Designing a minibinder against a PORR domain-containing protein from Arundo donax

An arginine, with its long side chain and positively charged tip, projected from a helix near the middle of the binding site. To one side lay a largely nonpolar helical surface, and to the other a loop carrying more arginines. The target was a PORR domain-containing protein from Arundo donax, possibly a single domain of it, and the binder was a 63-residue miniprotein with two helices. Every structure and binding outcome here came from computation, and nothing was tested at the bench.

Target sequence: MFKAALWAVWCMGPDNISAKLDFLKTTFGCSEAEMALVVSKAPQILRISEGKLSRTVKYLTVELGLKPQYIAYRPALLSYSMQRRLMPRHYVIKVLKAKGLVKEDIDFYNVVCSTEKRFKVKFLDRYKESVPGLADSYVTACSGQMPHEIQL

Starting binder: SAELNYALNIALRLISAYKDDVEFYEELEFPNKEDRQKLEQHKIWLKEAQEAAKALREEIAAQ

Modelled complex:
């Protein structure tokens, strides 16, 4: 049972685990010791394909401007769905920033890691009167469609 | 041991992450085929992580 439980965590052979760790070390520019900490914070990322990890890192660094070290301290960011979580919440925060309703330096990780219920209360319900239609746009974004406009 | 506590922390982190994912996929209003497959896969992973954490706690307690 103990070995089976460990193998369930690593779900891959030793070569696949090693390749994934090498990819992550290169991506974050970190040592073996630092990788043990990264894995302990978000072990679920070991089951995510390198292709998906690469696309998510690119989105976080290019579109959101997050530094690799920021992501390495918060590796669970790599496990969130780009379509269902990262992109829709980024959209909502962009709209709220453009209207001056949230701080420019709001911590994106805290926004993303909130439950759906807490996110809706904190960023949609709170601003329902200030930004009519934001909740509908969020639902549209979560479906994979681009919400066209919120009047700024 | 340090190794057992590290493994237990891994299992506990997986439990938390997979519970969140299961809740997310169960609450989707219009899940497509891929969403339903991910839900089922994450339920399997959650059960495995829970069994791992249980086994690790028993082993730590036996020290």
């Amino acid at each position: 049972m103990f070995k089976a439980a460990l193998w369930a965590v690593w779900c891959m052979g030793p070569d696949n685990i090693s390749a994934k760790l090498d990819f992550l070390k290169t991506t974050f520019g970190c040592s073996e010791a630092e990788m043990a900490l990264v894995v302990s914070k978000a072990p679920q990322i070991l089951r995510i394909s390198e292709g998906k990890l690469s696309r998510t890192v690119k989105y976080l660094t290019v579109e959101l401007g997050l530094k690799p070290q920021y992501i390495a301290y918060r590796p669970a960011l790599l496990s969130y769905s780009m379509q269902r979580r990262l992109m829709p919440r980024h959209y909502v925060i962009k709209v709220l920033k453009a209207k001056g309703l949230v701080k420019e330096d709001i911590d994106f990780y805290n926004v993303v890691c909130s439950t759906e219920k807490r996110f809706k209360v904190k960023f949609l319900d709170r601003y329902k009167e200030s930004v009519p239609g934001l909740a509908d746009s969020y639902v549209t974004a979560c479906s994979g469609q681009m919400p066209h406009e919120i009047q700024l | 041991s340090a190794e057992l506590n590290y493994a237990l922390n891994i299992a506990l982190r997986l439990i938390s992450a997979y519970k969140d994912d299961v809740e997310f996929y169960e609450e989707l209003e219009f899940p497509n085929k891929e969403d339903r497959q991910k839900l089922e896969q994450h339920k399997i992973w959650l059960k495995e992580a829970q069994e791992a954490a249980k086994a690790l706690r028993e082993e730590i307690a036996a020290q």

That central arginine was target Arg47, which the binder's second helix faced, while the first helix lay across target Pro43 and Gln44. Each round mutated the parent sequence, meaning the best binder so far, and was judged against it. Residues below belong to the binder unless assigned to the target.

Round 1. Trp45→Asp replaced a tryptophan in the second helix that rested against target Arg47. The variant underperformed badly in silico and was discarded. No reliable bound structure emerged. Although aspartate complements arginine in charge, it is short and offers little surface, so the loss of a broad aromatic face against the arginine was the likely cost.

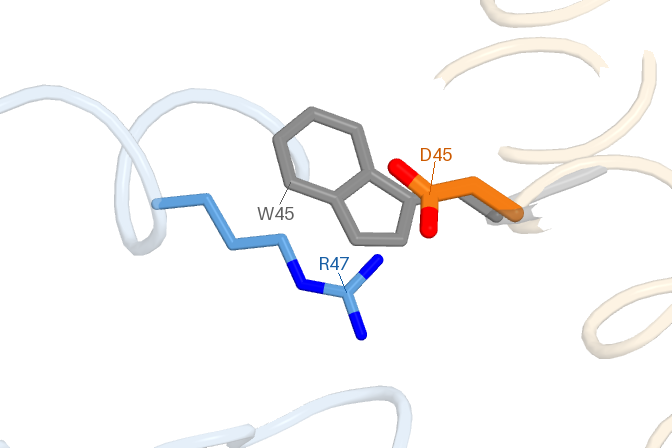
Trp45→Asp beside target Arg47, overlaid on the parent's pose, with the old side chain gray, the new one orange and target residues blue. Here and below, any dashes link polar atoms that lie close in one sampled model; the text goes by what most predictions agree on, which may be fewer bonds.

Round 2. Arg13→Ser shortened a first-helix residue that lay against target Lys41 and Pro43. Predicted binding was sharply reduced, and the parent sequence stayed. The variant could not be placed on the target with confidence. Arginine has a hydrocarbon stalk as well as a charge, and that stalk probably covered surface that serine could not reach.

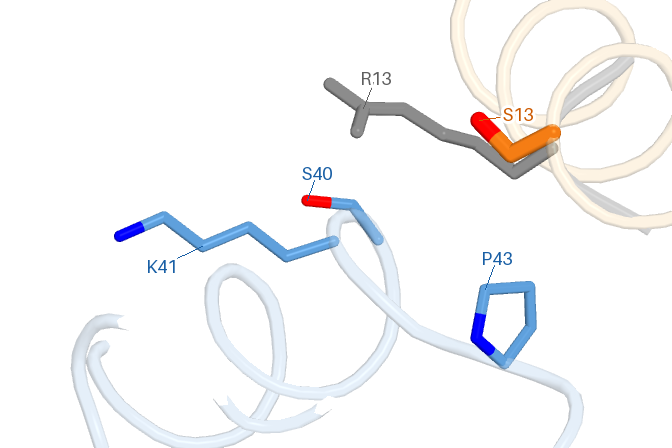
Arg13→Ser overlaid on the parent's pose, with target Ser40, Lys41 and Pro43.

Round 3. Leu14→Ala, Phe24→His and Glu59→Asn came together. In the first helix, Leu14 had touched target Pro43 and Gln44, and Phe24 had leaned on target Arg84; Glu59, in the second, had no lasting partner. The combination was predicted to impair binding severely and was dropped. Its binding mode was uncertain. Shrinking one nonpolar contact and making another polar could both have hurt, but the effects could not be separated.

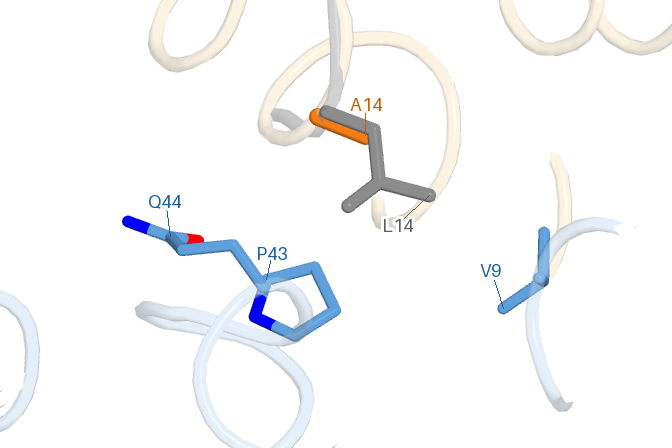
Leu14→Ala overlaid on the parent's pose, with target Val9, Pro43 and Gln44.

Round 4. Asp21→Leu changed a first-helix residue that had no steady contact with the target. The variant outperformed the parent sequence in silico and took its place. Leu21 settled against Ser79 of the target, and Phe24 gained a contact with target Ser81. The added packing may have helped, as may the removal of a charge that would be costly to bury without a partner.

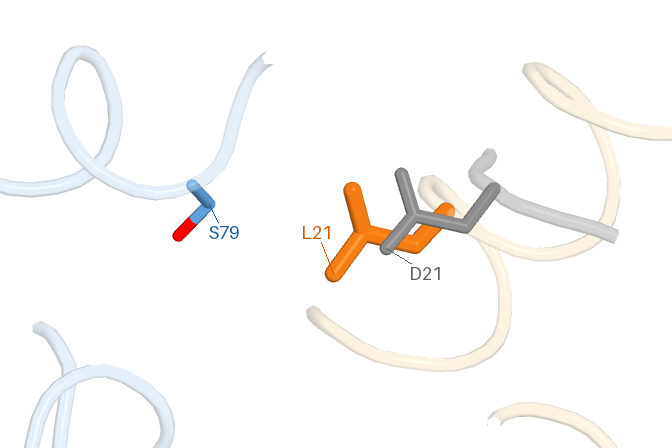
Asp21→Leu with target Ser79.

Round 5. Glu48→Lys reversed the charge of a second-helix residue that formed a salt bridge with target Arg47. Predicted binding fell steeply, so the mutation was not kept. The model found no dependable pose. Most likely, an attraction to the arginine had become a repulsion.

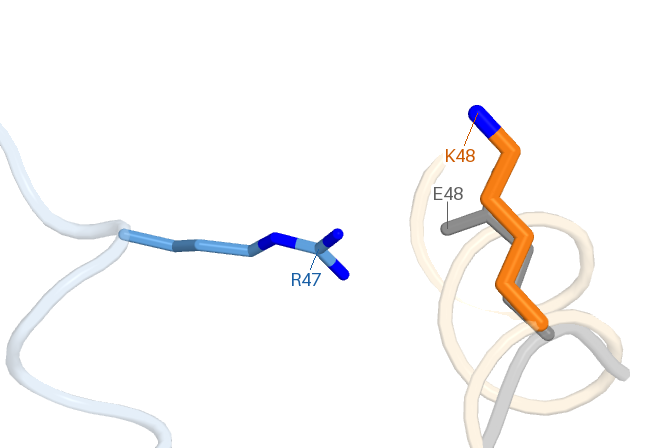
Glu48→Lys overlaid on the parent's pose, with target Arg47.

Round 6. Lys38→Glu reversed another charge in the second helix. Lys38 had sat near target Lys52 in the starting design, though it had no steady contact in the parent sequence. Predicted binding was improved, and the mutation was carried forward. Glu38 made no steady contact either, so direct contacts did not explain the gain. Charges act at a distance, however, and an acid plausibly suited this basic surface better.

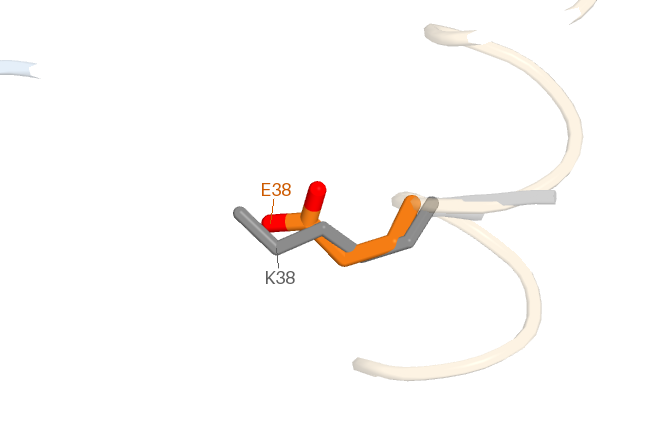
Lys38→Glu, with no target residue near enough to be drawn.

Round 7. Ile10→Leu and Tyr18→Gln in the first helix were combined with Glu48→Tyr in the second. Ile10 had nestled against target Val9, Ser40 and Pro43, Tyr18 had touched target Gln44, and Glu48 had paired with target Arg47. The variant underperformed by a wide margin in silico and was set aside. No trustworthy complex was predicted. A reshaped aliphatic side chain, a lost ring and a lost salt bridge were all possible causes.

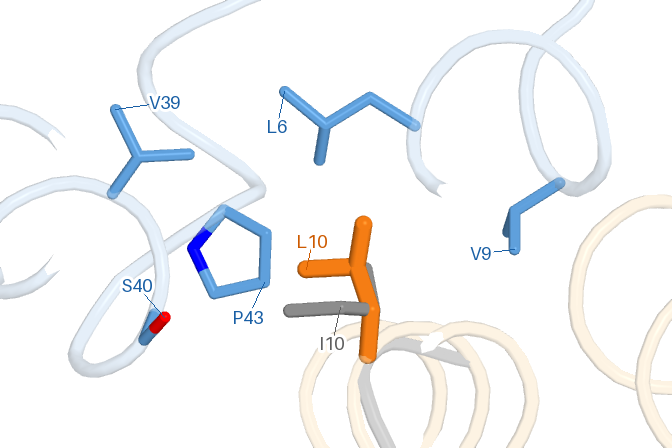
Ile10→Leu overlaid on the parent's pose, with target Leu6, Val9, Val39, Ser40 and Pro43.

Round 8. Tyr6→Phe removed the hydroxyl from a first-helix residue that touched target Phe2 and Ala5 and hydrogen-bonded to target Ser40. Predicted binding was essentially unchanged, and the parent sequence kept its tyrosine. Phe6 retained only the contact with target Phe2. The hydrogen bond was apparently dispensable, perhaps because water could serve those polar groups equally well.

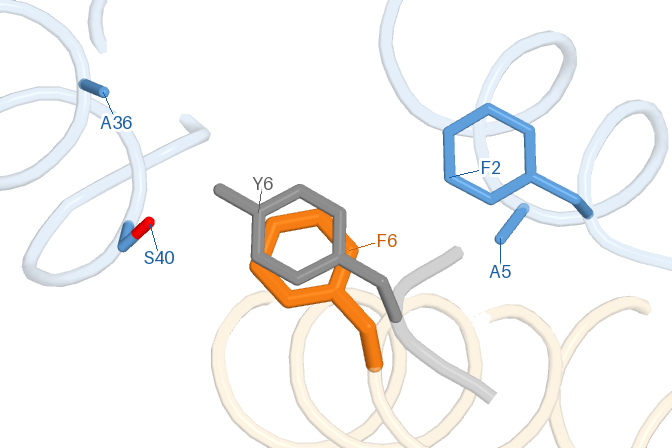
Tyr6→Phe with target Phe2, Ala5, Ala36 and Ser40.

Round 9. Leu14→Phe enlarged a first-helix residue that now sat among target Trp10, Pro43 and Gln44. The mutation was predicted to impair binding greatly and was rejected. Phe14 touched the very same residues, so the contacts alone did not account for the drop. A rigid, wider ring may have fitted poorly in a space that accommodated leucine.

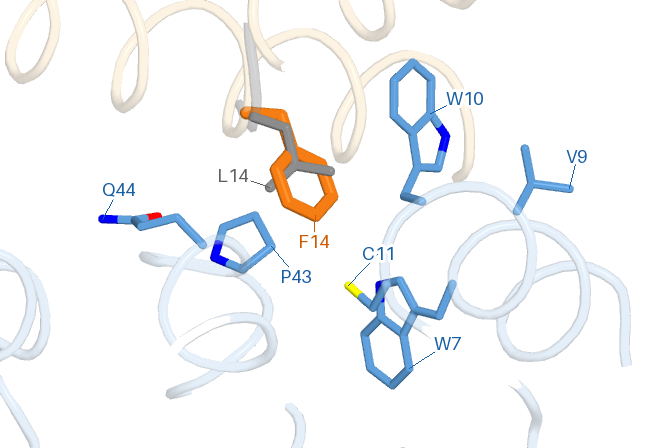
Leu14→Phe with target Trp7, Val9, Trp10, Cys11, Pro43 and Gln44.

Round 10. Ala52→Trp put a large ring on the second helix, where alanine had only grazed target Val9. The variant underperformed in silico, leaving the parent sequence in place. Trp52 did reach target Trp7 and Trp10, so the result was not evident from its contacts. Its bulk may have disturbed the seating of the helices, a reminder that additional contact need not mean a better fit.

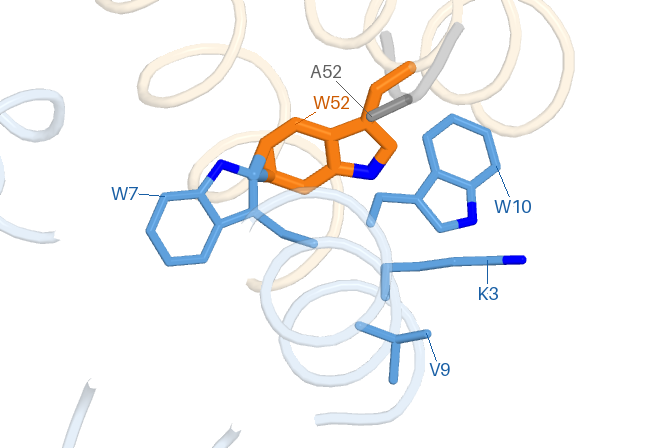
Ala52→Trp with target Lys3, Trp7, Val9 and Trp10.

Round 11. Leu21→Gln made the first-helix residue lying against target Ser79 polar but uncharged. Predicted binding stayed about level, and leucine was retained. Gln21 hydrogen-bonded to the backbone of target Ser79 and to target Arg85. Nearby, Asp20 gained a salt bridge with target Arg85, Phe24 and Glu27 reached target Glu116, and the contacts of Phe24 with target Ser81 and Leu28 with target Arg84 disappeared. Since leucine and glutamine served equally, the gain in round 4 may have reflected losing aspartate, or reaching farther, more than becoming hydrophobic.

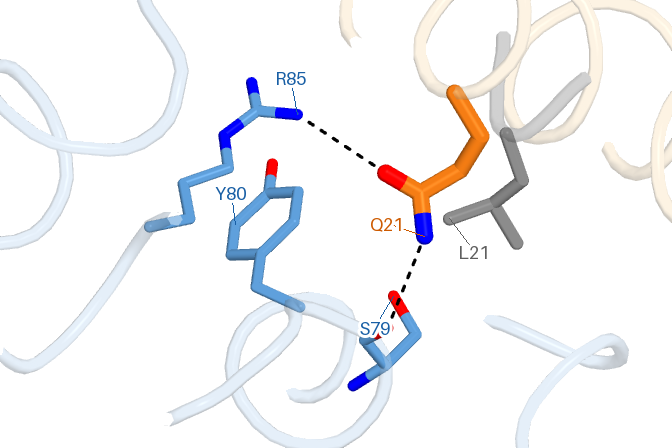
Leu21→Gln with target Ser79, Tyr80 and Arg85.

Round 12. Tyr6→Trp, Ala7→Met and Ala17→Glu enlarged three first-helix residues. Tyr6 had contacted target Phe2, Ala5 and Ser40, Ala7 had touched target Ala5, and Ala17 had touched target Gln44. Predicted binding was greatly reduced, and none was kept. Trp6 met target Phe2 and Leu6, Met7 met target Ala5 and Val9, and Glu17 added a hydrogen bond to target Gln44. The backbone hydrogen bond from Arg13 moved from target Ser40 to Lys41. That shift suggested that the combined bulk had displaced the helix, though no single mutation could be blamed.

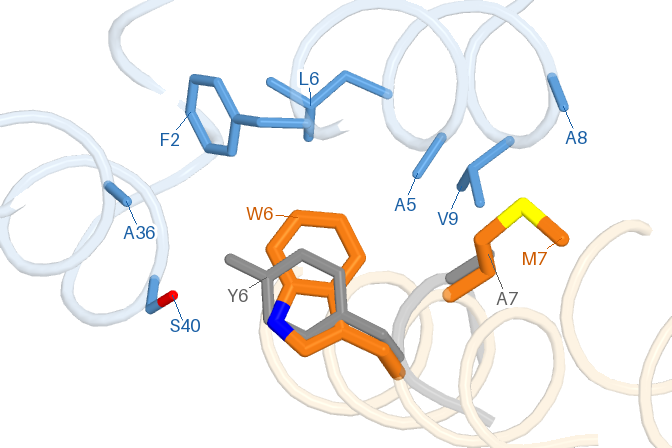
Tyr6→Trp and Ala7→Met with target Phe2, Ala5, Leu6, Ala8, Val9, Ala36 and Ser40.

Round 13. Asp35→Leu replaced a second-helix acid that lay against target Arg84 and formed a salt bridge with it. The variant fell far behind the parent sequence in silico and was abandoned. It had no well-defined bound position. Leucine is similar to aspartate in shape but cannot pair with a charge, which suggested that the salt bridge was what mattered.

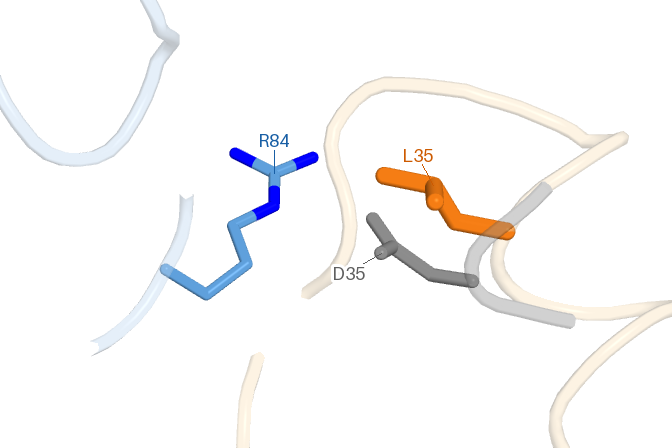
Asp35→Leu overlaid on the parent's pose, with target Arg84.

Round 14. Lys33→Glu, His42→Tyr and Ala49→Asp altered three second-helix residues, none with a steady target contact. Together they were predicted to improve binding, and the variant became the parent sequence. Asp49 formed a salt bridge with target Arg47 as Glu48 lost its own, Tyr42 brushed target Lys52, and Glu33 remained out of contact. Tyr18 now lay against target Arg47 and hydrogen-bonded to it, and Asp20 paired with target Arg85, while Leu21 and Phe24 loosened from target Ser79 and Ser81, respectively. The reorganized surroundings of the central arginine and the more negative binder were both plausible reasons, but the credit belonged to the set.

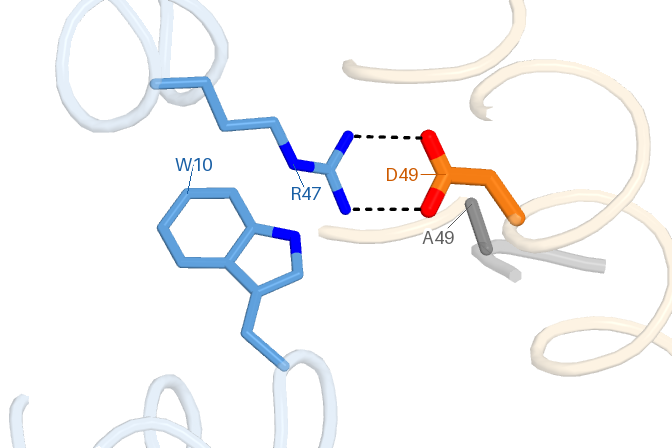
Ala49→Asp with target Trp10 and Arg47.

Round 15. Glu3→Ile changed a residue near the start of the first helix that scarcely reached target Met1 and Ala4. Predicted binding was reduced, and the glutamate stayed. Ile3 packed against target Met1, and Tyr6 regained its hydrogen bond to target Ser40, neither of which explained the decline. A contact with a chain end may have been worth less than the lost negative charge.

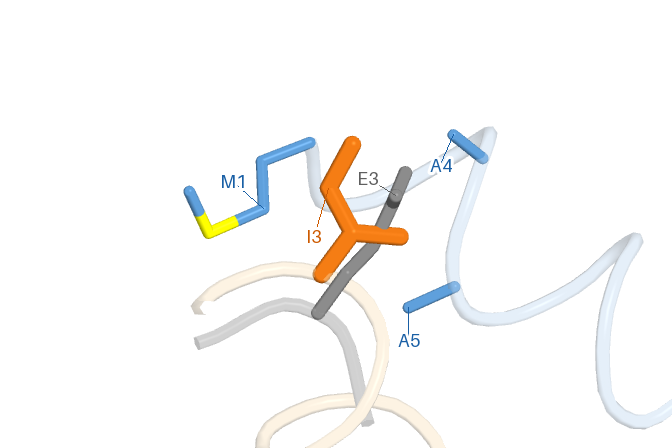
Glu3→Ile with target Met1, Ala4 and Ala5.

Round 16. Ala17→Leu and Tyr25→Phe in the first helix were joined by Glu29→Leu in the binder's loop. Ala17 had rested on target Gln44, while Tyr25 and Glu29 had only skimmed target Ser81 and Val139, respectively. The variant underperformed heavily in silico and was not adopted. Leu17 touched target Gln44 and Tyr80, Phe25 reached target Arg84, and Leu29 had no steady partner. Asp20 gained contacts with target Thr115 and Glu116, and Leu21 with target Tyr80, but Arg13 and Leu14 left target Pro43, and Tyr18 left target Gln44. The binder seemed to have traded central packing for peripheral contacts. A larger residue 17 was a suspect, as in round 12, but was never tested alone.

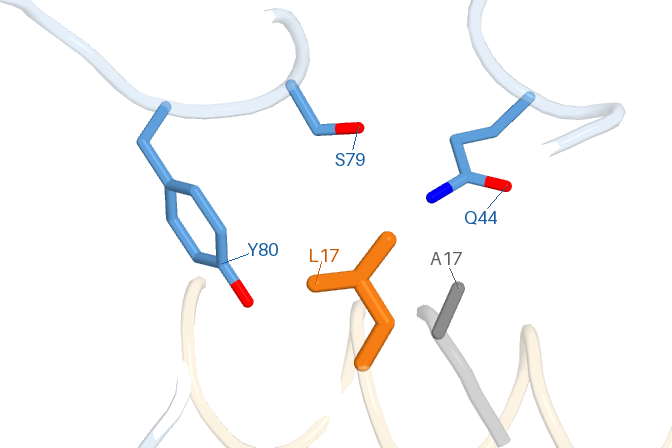
Ala17→Leu with target Gln44, Ser79 and Tyr80.

Round 17. Asp20→Leu and Leu21→Val in the first helix came with Glu38→Met in the second. Asp20 had formed a salt bridge with target Arg85, Leu21 had lightly touched target Ser79 and Tyr80, and Glu38 had by now paired with target Lys52. The mutations were predicted to impair binding drastically, and the parent sequence stood. The variant's placement was unresolved. Removing acids from their basic partners was the likeliest cause, although valine, which is less comfortable in helices, may have contributed.

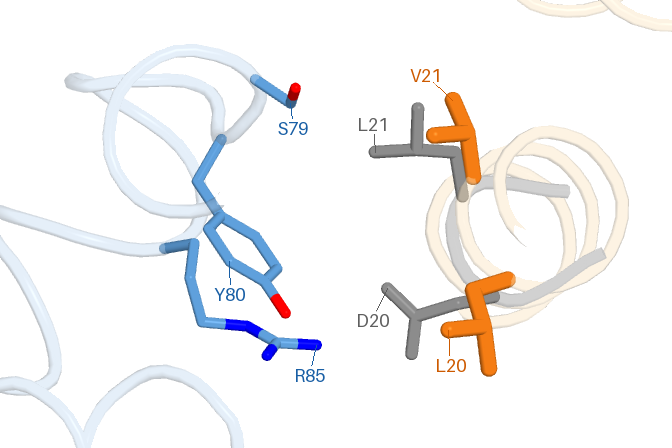
Asp20→Leu and Leu21→Val with target Ser79, Tyr80 and Arg85.

The best design was therefore the round 14 variant, carrying Asp21→Leu, Lys33→Glu, Lys38→Glu, His42→Tyr and Ala49→Asp. It far outperformed the starting binder in silico, and its interface was predicted with confidence.

Final binder: SAELNYALNIALRLISAYKDLVEFYEELEFPNEEDRQELEQYKIWLKEDQEAAKALREEIAAQ

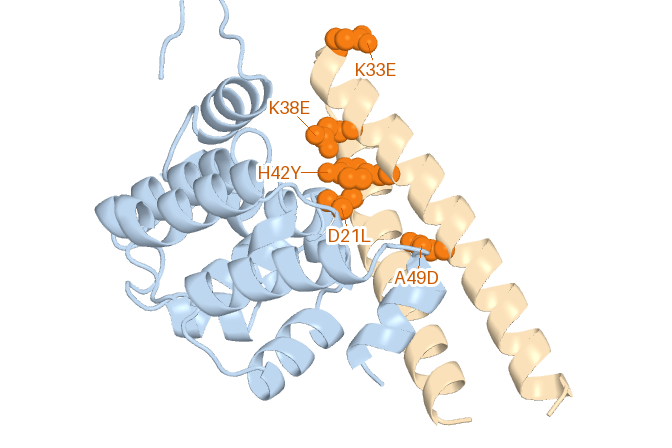
The whole final complex, with the target pale blue, the binder pale orange and the side chains that differ from the start shown as orange spheres.

For this target, the predictions favored a closely fitted first helix, together with acids facing the basic residues. Target Arg47 was best served by the rings of Trp45 and Tyr18 and a neighboring acid, first Glu48 and finally Asp49. Target Arg84 was paired with Asp35 and flanked by Phe24, while target Arg85 and Lys52 were matched by Asp20 and Glu38. Around target Pro43 and Gln44, the predictions favored the long Arg13, a leucine-sized residue 14, and keeping Ile10 and the small Ala17, although those last two were changed only in combinations. Position 6 accepted tyrosine or phenylalanine, and position 21 leucine or glutamine. The predictions argued against stripping the ring from position 45, placing lysine opposite the target's positive charges, exchanging paired acids for nonpolar residues, and adding hydrophobic bulk at positions 3, 14 or 52 merely to touch more surface.